Engineer: The target is the N-terminal domain of a Sulfitobacter resolvase: MPAYLISYSTATEQTRADLDEFMDVLGAVPLGECLCGLEMNLGLDAFRDWLTSQLEECDALVVIELRPRFKQSSQNLSREAVAWLEEMLKPRAV
The starting antibody Fv, numbered sequentially along each chain, is: VH: EVQLVESGGGLVQPGGSLRLSCAASGFTFSKYEMNWVRQAPGKGLEWVSYISRRGRSTYYADSVKGRFTISRDNAKNSLYLQMNSLRAEDTAVYYCARVQVTLEGGKLSLPLDYWGQGTLVTVSS VL: DIVMTQSPLSLPVTPGEPASISCRSSQSYYNRFYPNSTDWYLQKPGQSPQLLIYLVSERDSGVPDRFSGSGSGTDFTLKISRVEAEDVGVYYCMQGGVPKTFGQGTRLEIK

This is the structural model for those sequences.
């Protein structure tokens, strides 16, 4: 199942609250302010297109598909966030 | 074939506790959000609870908040509902139901595409 | 909470004739990332509920094309173009977000 890093910045607090709630329903893991990790069985382009269709033109969105063996470095994340990042970035058997 | 089989229903006194289980087979359980829905005898359907794929996020109907706890064990392909402080109005058939997250026409949907056979919980003195 | 109100609650129908069931929500859907979706379920006698329609108008796999859904805003309709004996049961609309809310049910019977 594909895994994504998702970061967003919205002009209004209502759009932010709506998106935060929606990501929580899908089980997204908070990685920081306006940054979360999400596993979803949708392709990157389809998922991004759906999110942008609901956003205003002034809203910002970054979606990055994670792959095994991507390097990461983190400080002061929750145990859940660290565990999630480690699981998603684990090497596959080669 | 997708199968959901509820168990653990029975007769319990008011104030008692009961734990329901739902065994899943025929699909990759960990890829699906799950729900409990109940139906009192001769009555309509009432949504009870929701849990995300990894169990991180849970939601409850107001009528059961603080008394019921939904959980899952993806290694065992099992969904659970811990029911505490049971009341007569909790008497119902309890169904587990699977969500199929769907994106069509640029819109996302969370329908309940498969349901178990149900297990009866009777709360009576 | 959103309240889903169905009409009629009882629907006797002659086989071969059309049937129509109305569902009204107390509020418009108000989270822009939750689709404005109403789902329809059928519970046949002695059976568990089954999905018929999702996203207002999309038929689930294996659902005959005599079933159709429509609506927008707070008003939704399920239609059966020609009722058959196997269509007997209780029909529920549901708002498809979280939390979820069902209508009271419409009992369809053959007269």
């Amino acid at each position: 199942m594909p895994a994504y890093l998702i970061s967003y910045s919205t002009a209004t607090e209502q759009t932010r609250a709506d998106l935060d709630e929606f990501m929580d329903v899908l089980g997204a893991v908070p990685l920081g302010e306006c940054l979360c990790g999400l596993e979803m069985n949708l392709g990157l382009d389809a998922f991004r297109d759906w999110l942008t269709s609901q956003l205003e033109e002034c809203d910002a969105l970054v979606v990055i598909e994670l792959r095994p063996r991507f390097k990461q470095s983190s400080q002061n994340l929750s145990r859940e966030a660290v565990a999630w990042l480690e699981e998603m970035l684990k090497p596959r058997a080669v | 074939e997708v199968q959901l089989v509820e168990s653990g229903g029975g007769l319990v006194q008011p104030g008692g506790s009961l734990r329901l289980s739902c065994a899943a087979s025929g699909f990759t359980f960990s890829k699906y959000e799950m729900n409990w829905v109940r139906q009192a005898p001769g009555k309509g359907l009432e949504w009870v609870s929701y849990i995300s794929r990894r169990g991180r996020s849970t939601y409850y109907a107001d009528s059961v908040k603080g008394r019921f706890t939904i959980s899952r064990d993806n290694a065992k392909n099992s969904l659970y509902l811990q029911m505490n402080s049971l009341r007569a109005e909790d008497t119902a058939v309890y169904y587990c139901a699977r969500v199929q997250v769907t994106l069509e026409g640029g819109k996302l949907s969370l329908p309940l595409d498969y349901w178990g056979q149900g297990t009866l919980v009777t709360v009576s003195s | 909470d959103i309240v889903m109100t169905q009409s009629p609650l009882s629907l006797p129908v002659t086989p071969g004739e059309p049937a129509s069931i109305s569902c009204r929500s107390s509020q418009s859907y108000y989270n822009r990332f939750y689709p404005n979706s109403t789902d329809w379920y059928l519970q046949k006698p002695g059976q568990s509920p089954q999905l018929l329609i999702y996203l207002v108008s999309e038929r689930d796999s294996g659902v005959p094309d005599r079933f159709s859904g429509s609506g927008s805003g707070t008003d939704f309709t399920l239609k059966i173009s020609r009722v058959e004996a196997e269509d007997v049961g209780v029909y529920y609309c549901m708002q498809g977000g979280v939390p979820k809310t069902f209508g009271q049910g419409t009992r369809l019977e053959i007269k």

Analyst: Every structure here, and every gain, loss or tie, is computed rather than measured.

Engineer: The first step puts asparagine in place of VH Lys31, arginine in place of VH Ser52 and leucine in place of VL Tyr34. What happens?

Analyst: Predicted affinity is lower. The arginine forms a salt bridge with target Asp24, but VH Tyr50 loses its hold on target Val25, perhaps through crowding. The other new side chains preserve their predecessors' contacts.

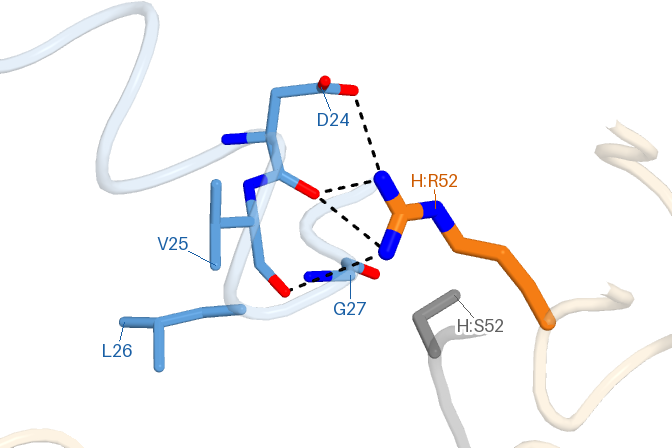
Arginine (orange) in place of VH Ser52 (gray), with target Asp24 to Gly27 (blue). Here and below, any dashes link polar atoms that lie close in one sampled model; only those that persist from model to model count as bonds in the text.

Engineer: What about proline in place of VH Leu110, valine in place of VL Asn31 and tyrosine in place of VL Phe33?

Analyst: That is far inferior by the score. VL Phe33 nestles among target residues including Leu19, Phe22 and Leu55, whereas tyrosine keeps only Phe22. Valine also loses the hydrogen bond to target Asp18's backbone.

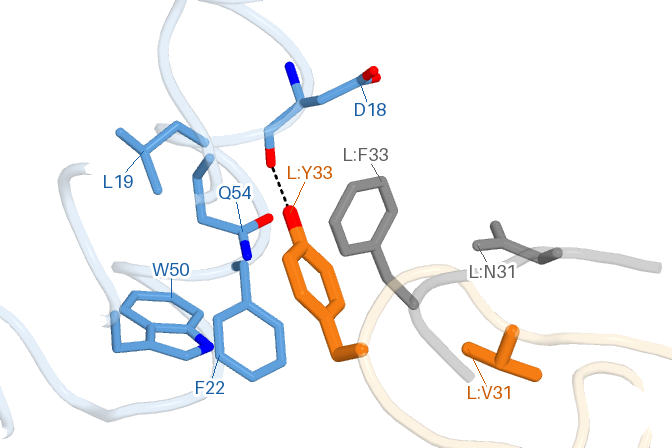
VL Tyr33 and Val31, with the old binder overlaid on the new pose, and target Asp18, Leu19 and Phe22.

Engineer: And aspartate in place of VH Arg56, with glutamate in place of VH Ser57?

Analyst: These changes are expected to hurt. A salt bridge to target Glu80 and hydrogen bonds to target Asp24 give way to acid facing acid, which probably repels.

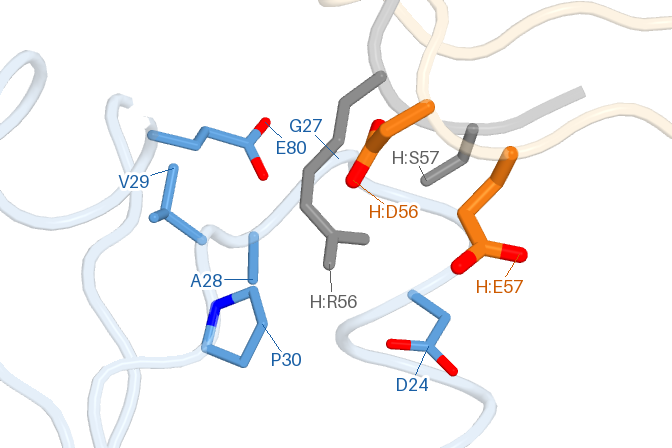
VH Asp56 and Glu57, with target Asp24 and Glu80.

Engineer: How about histidine in place of VH Gly106 and alanine in place of VH Leu108?

Analyst: Predicted affinity is higher, and both changes carry forward. Histidine hydrogen-bonds to target Ser53, while alanine gives up target Phe22 but keeps Trp50. The smaller side chain may let the loop settle, since VH Leu103 now reaches target Met40 and Phe47.

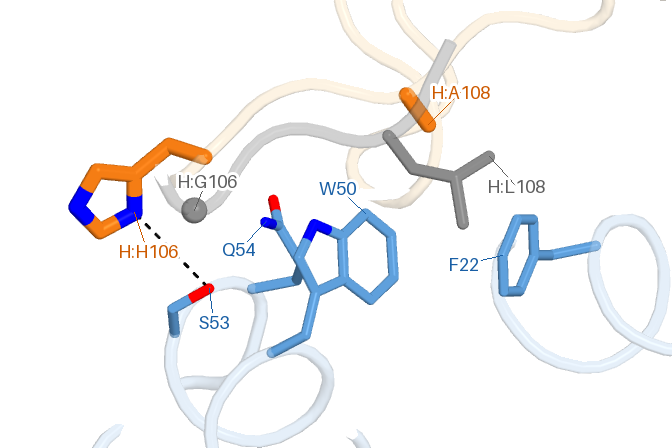
VH Ala108 and His106, with target Phe22, Trp50 and Ser53.

Engineer: From there, lysine in place of VH Arg56, arginine in place of VH Ser57 and phenylalanine in place of VL Tyr34?

Analyst: Predicted affinity is much lower than for the best design so far. Lysine keeps the charge but loses the bonds to target Glu80 and the Ala28 backbone. The new arginine trades serine's hydrogen bonds to target Asp24 for a salt bridge.

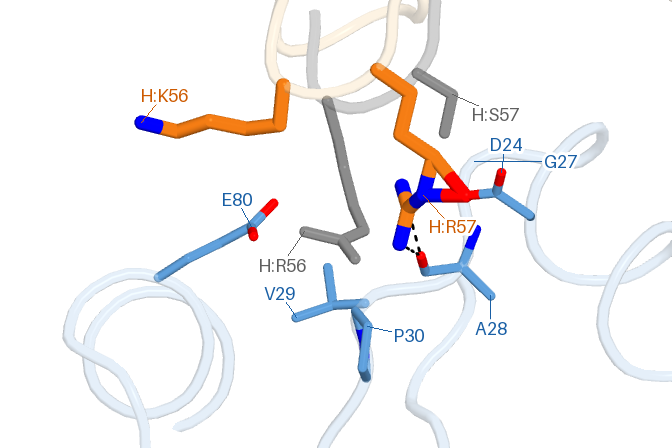
VH Lys56 and Arg57, with target Asp24, Ala28 and Glu80.

Engineer: In VH, what of glycine in place of Lys31, tryptophan in place of Arg54 and leucine in place of Gly105?

Analyst: This step is expected to hurt badly. Tryptophan cannot replace arginine's salt bridge to target Glu87, the new glycine only grazes target Met1, and leucine loses a backbone hydrogen bond to target Trp50.

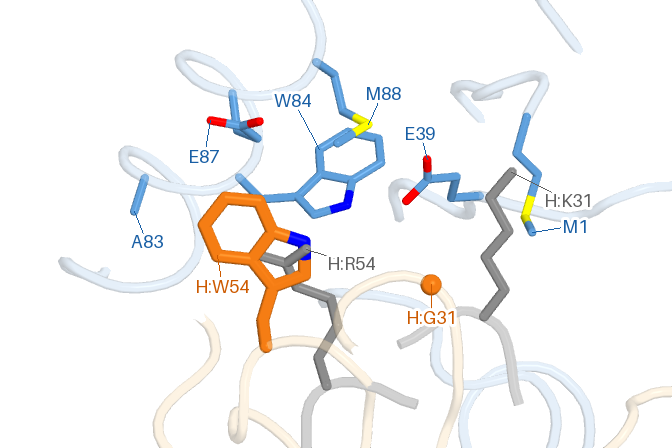
VH Trp54 and Gly31, with target Met1, Trp84 and Glu87.

Engineer: And isoleucine in place of VH Glu104, with leucine in place of VL Val98?

Analyst: The score is essentially unchanged, so neither is kept. Isoleucine skims target Trp50 just as glutamate does, and leucine takes over valine's contact with target Val25.

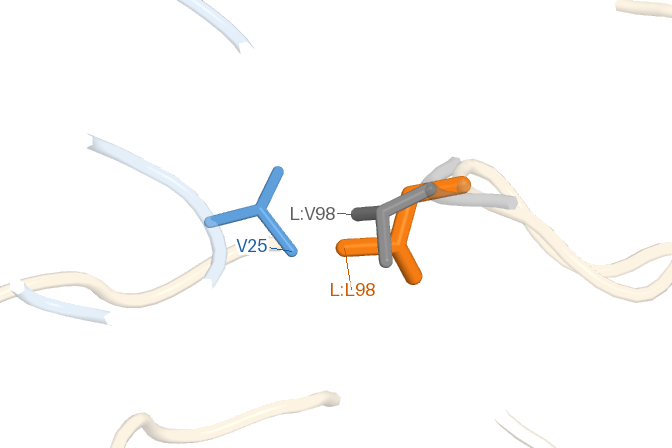
Leucine in place of VL Val98, with target Val25.

Engineer: What about threonine in place of VH Tyr59, tyrosine in place of VL Phe33 and lysine in place of VL Val98?

Analyst: By the score, it is greatly inferior. Lysine pairs with target Glu21, but both it and threonine abandon target Val25. Threonine also misses the hydrogen bond to target Asp24, and the new tyrosine loses target Trp50.

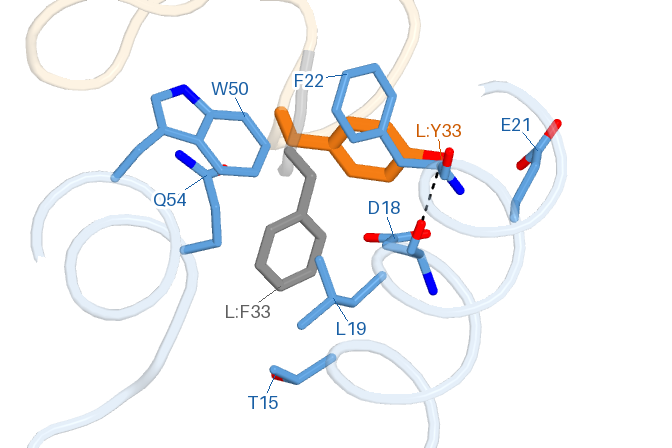
VL Tyr33, with target Leu19, Phe22 and Trp50.

Engineer: Suppose we have isoleucine in place of VH Leu103, leucine in place of VL Phe33 and alanine in place of VL Val98?

Analyst: Predicted affinity is lower. Leucine and alanine retain the existing partners, but isoleucine loses target Phe47, and its loop loses backbone hydrogen bonds to target Trp50. Branching nearer the backbone may fit less well.

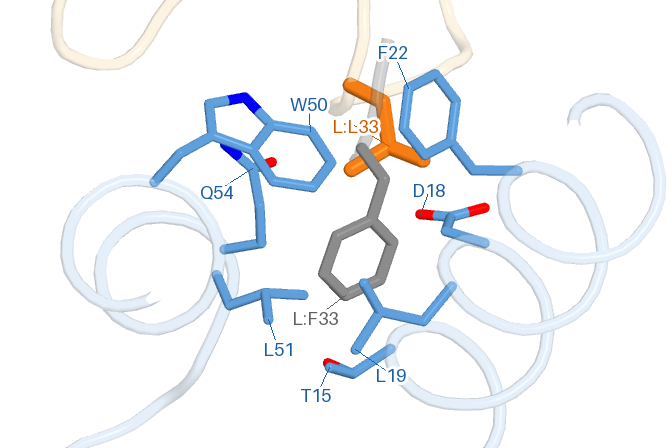
VL Leu33, with target Leu19, Phe22 and Gln54.

Engineer: And tryptophan in place of VH Arg53, with valine in place of VL Tyr34?

Analyst: The pair is expected to hurt considerably. Tryptophan rests against target Glu39 without arginine's hydrogen bond to that backbone, and valine seems too short to reach target Phe22.

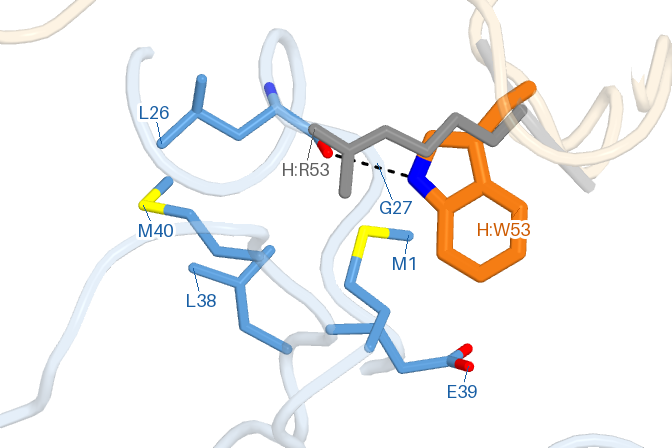
VH Trp53, with target Met1 and Glu39.

Engineer: What about leucine back in place of VH Ala108, plus leucine in place of VL Phe33?

Analyst: That is inferior by the score. VL Leu33 keeps the same partners, and VH Leu108 regains target Phe22, but VH Leu103 loses target Met40 and Phe47. This supports the idea that alanine gives its loop room.

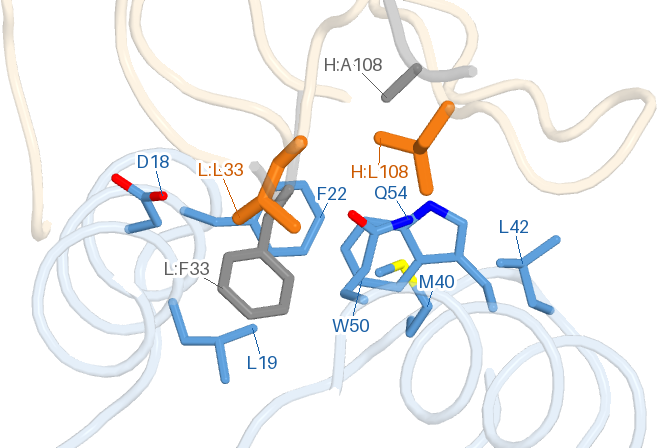
VL Leu33 and VH Leu108, with target Phe22, Met40 and Trp50.

Engineer: In VH, how do alanine in place of Arg53, proline in place of Arg56 and asparagine in place of Ser57 fare?

Analyst: Predicted affinity is far lower. Asparagine preserves the hydrogen bonds to target Asp24, but removing the arginines sacrifices bonds to target Glu80 and the backbone at Ala28 and Glu39.

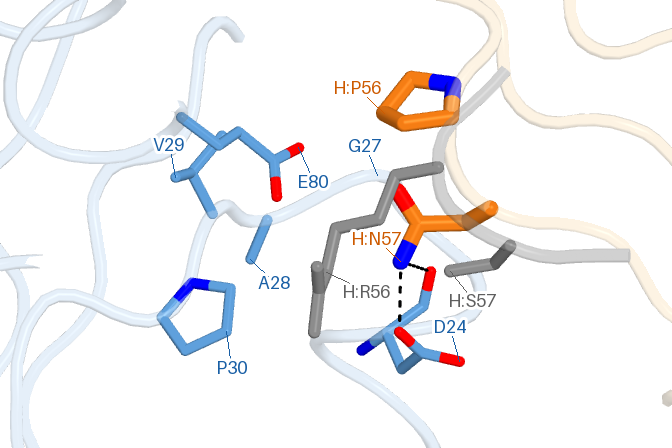
VH Pro56 and Asn57, with target Asp24, Ala28 and Glu80.

Engineer: And lysine in place of VH Ser52, with phenylalanine in place of VL Tyr34?

Analyst: The result is far inferior by the score. Lysine bridges to target Asp24 and phenylalanine adds target Val25, yet VH Tyr50 lets go of that valine. As with arginine here, a long side chain may disturb its neighbors.

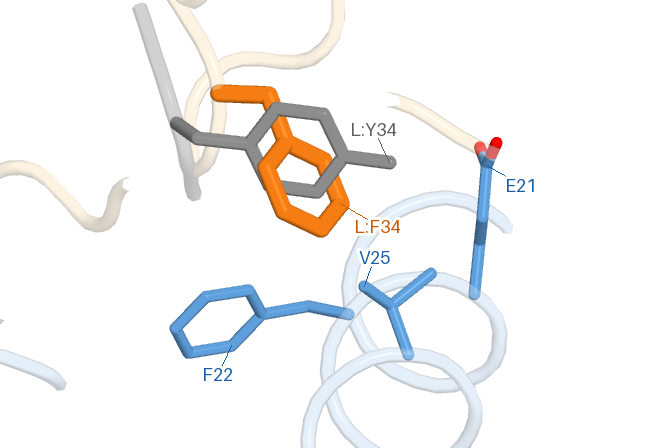
VL Phe34, with target Glu21, Phe22 and Val25.

Engineer: What of proline in place of VH Ser52, glutamate in place of VH Leu103 and isoleucine in place of VL Phe33?

Analyst: Together they are expected to hurt severely. Proline meets target Gly27, but isoleucine loses target Trp50. Glutamate keeps only target Leu42, probably because a charge suits that hydrophobic patch poorly.

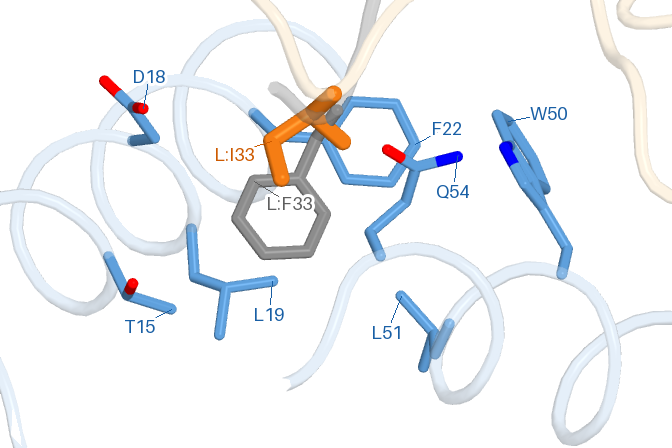
VL Ile33, with target Leu19, Phe22 and Trp50.

Engineer: How about threonine in place of VH Ser57, glycine in place of VH His106 and histidine in place of VL Asn31?

Analyst: Predicted affinity is much lower. They lose hydrogen bonds to target Asp24, Ser53 and Asp18, respectively. Glycine's new backbone bond to target Gln54 apparently cannot compensate.

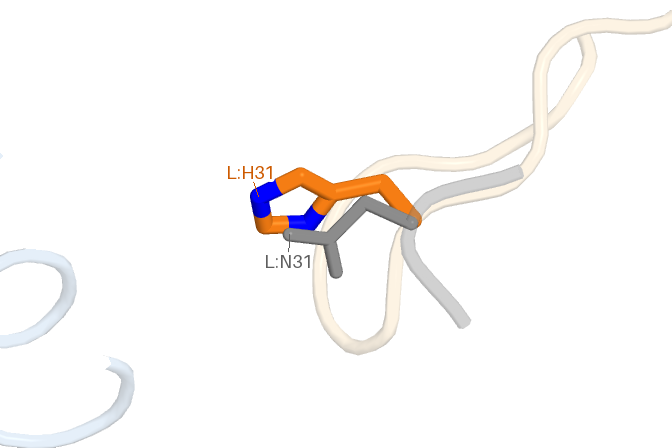
Histidine in place of VL Asn31, with the old binder overlaid on the new pose.

Engineer: In VH, what about asparagine in place of Glu33, threonine in place of Ser52 and isoleucine in place of Val101?

Analyst: This is superior by the score and becomes the best design so far. Where glutamate makes little contact, asparagine hydrogen-bonds to the target backbone at Val25 and Leu26. Threonine sits against target Gly27, and isoleucine adds target Met40. Any of the three could contribute.

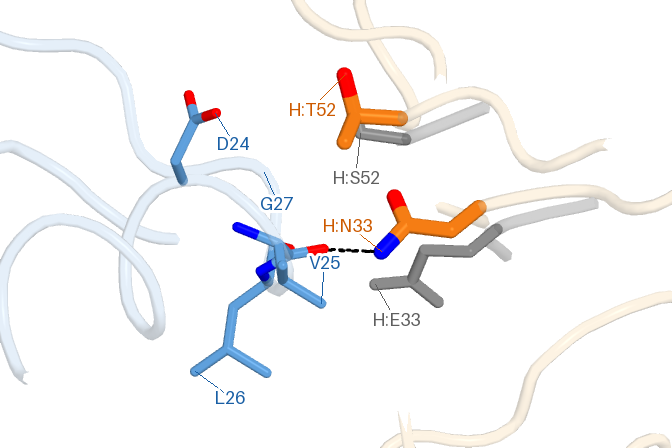
VH Thr52 and Asn33, with target Val25, Leu26 and Gly27.

Engineer: From there, tryptophan in place of VH Asn33 and leucine in place of VL Arg32?

Analyst: They are expected to hurt. Tryptophan keeps the bond to the target backbone at Leu26 but not Val25. Leucine picks up target Asp18 and Gln54 while losing arginine's hydrogen bond to target Thr15.

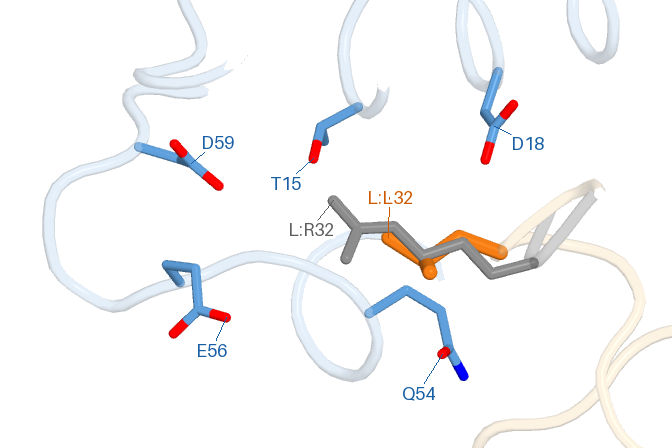
VL Leu32, with target Thr15, Asp18 and Gln54.

Engineer: And aspartate in place of both VH Tyr50 and VH Leu110, with leucine in place of VL Phe33?

Analyst: Predicted affinity is lower. Neither aspartate engages the target, so tyrosine's hydrogen bond and packing at target Val25 disappear. The new leucine, smaller than phenylalanine, misses target Thr15 and Leu55.

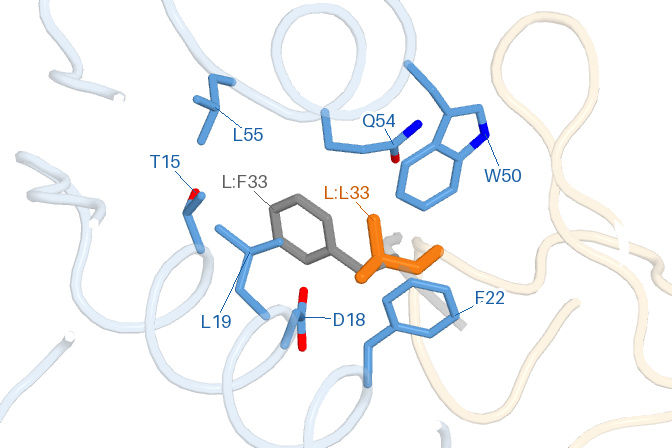
VL Leu33, with target Thr15, Phe22 and Leu55.

Engineer: Which design is best overall?

Analyst: The one carrying VH Asn33, Thr52, Ile101, His106 and Ala108. Its predicted affinity is far higher than the starting design's, and its interface is modelled with confidence: VH: EVQLVESGGGLVQPGGSLRLSCAASGFTFSKYNMNWVRQAPGKGLEWVSYITRRGRSTYYADSVKGRFTISRDNAKNSLYLQMNSLRAEDTAVYYCARVQITLEGHKASLPLDYWGQGTLVTVSS VL: DIVMTQSPLSLPVTPGEPASISCRSSQSYYNRFYPNSTDWYLQKPGQSPQLLIYLVSERDSGVPDRFSGSGSGTDFTLKISRVEAEDVGVYYCMQGGVPKTFGQGTRLEIK

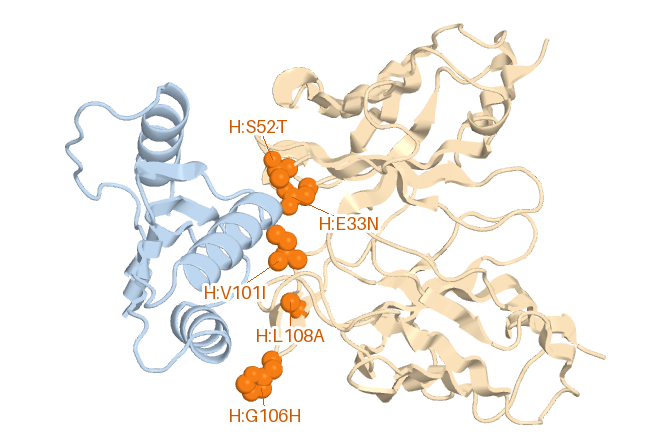
The final complex, with the target pale blue, the binder pale orange and changed side chains as orange spheres.

Engineer: What does this target want from a binder?

Analyst: The changes come in groups, so individual preferences are inferences. The predictions favor arginines at VH 54 and 56, facing target Glu87 and Glu80. They favor hydrogen bonds from VH Asn33, Tyr50 and Arg53 to the target backbone, and from VH Ser57 and Tyr59 to target Asp24.

For the target's hydrophobic patch of Met40, Leu42, Phe47 and Trp50, they favor aliphatic VH Ile101 and Leu103 beside small Gly105 and Ala108, with VH His106 against target Ser53. In VL, they favor aromatic Phe33 and Tyr34 around target Phe22, flanked by polar VL Asn31 and Arg32.

They disfavor acids at VH 56, 57 and 103, long charged side chains at VH 52, and tryptophan in place of VH Arg53 or Arg54. A new salt bridge is not expected to help when it costs existing hydrogen bonds and packing.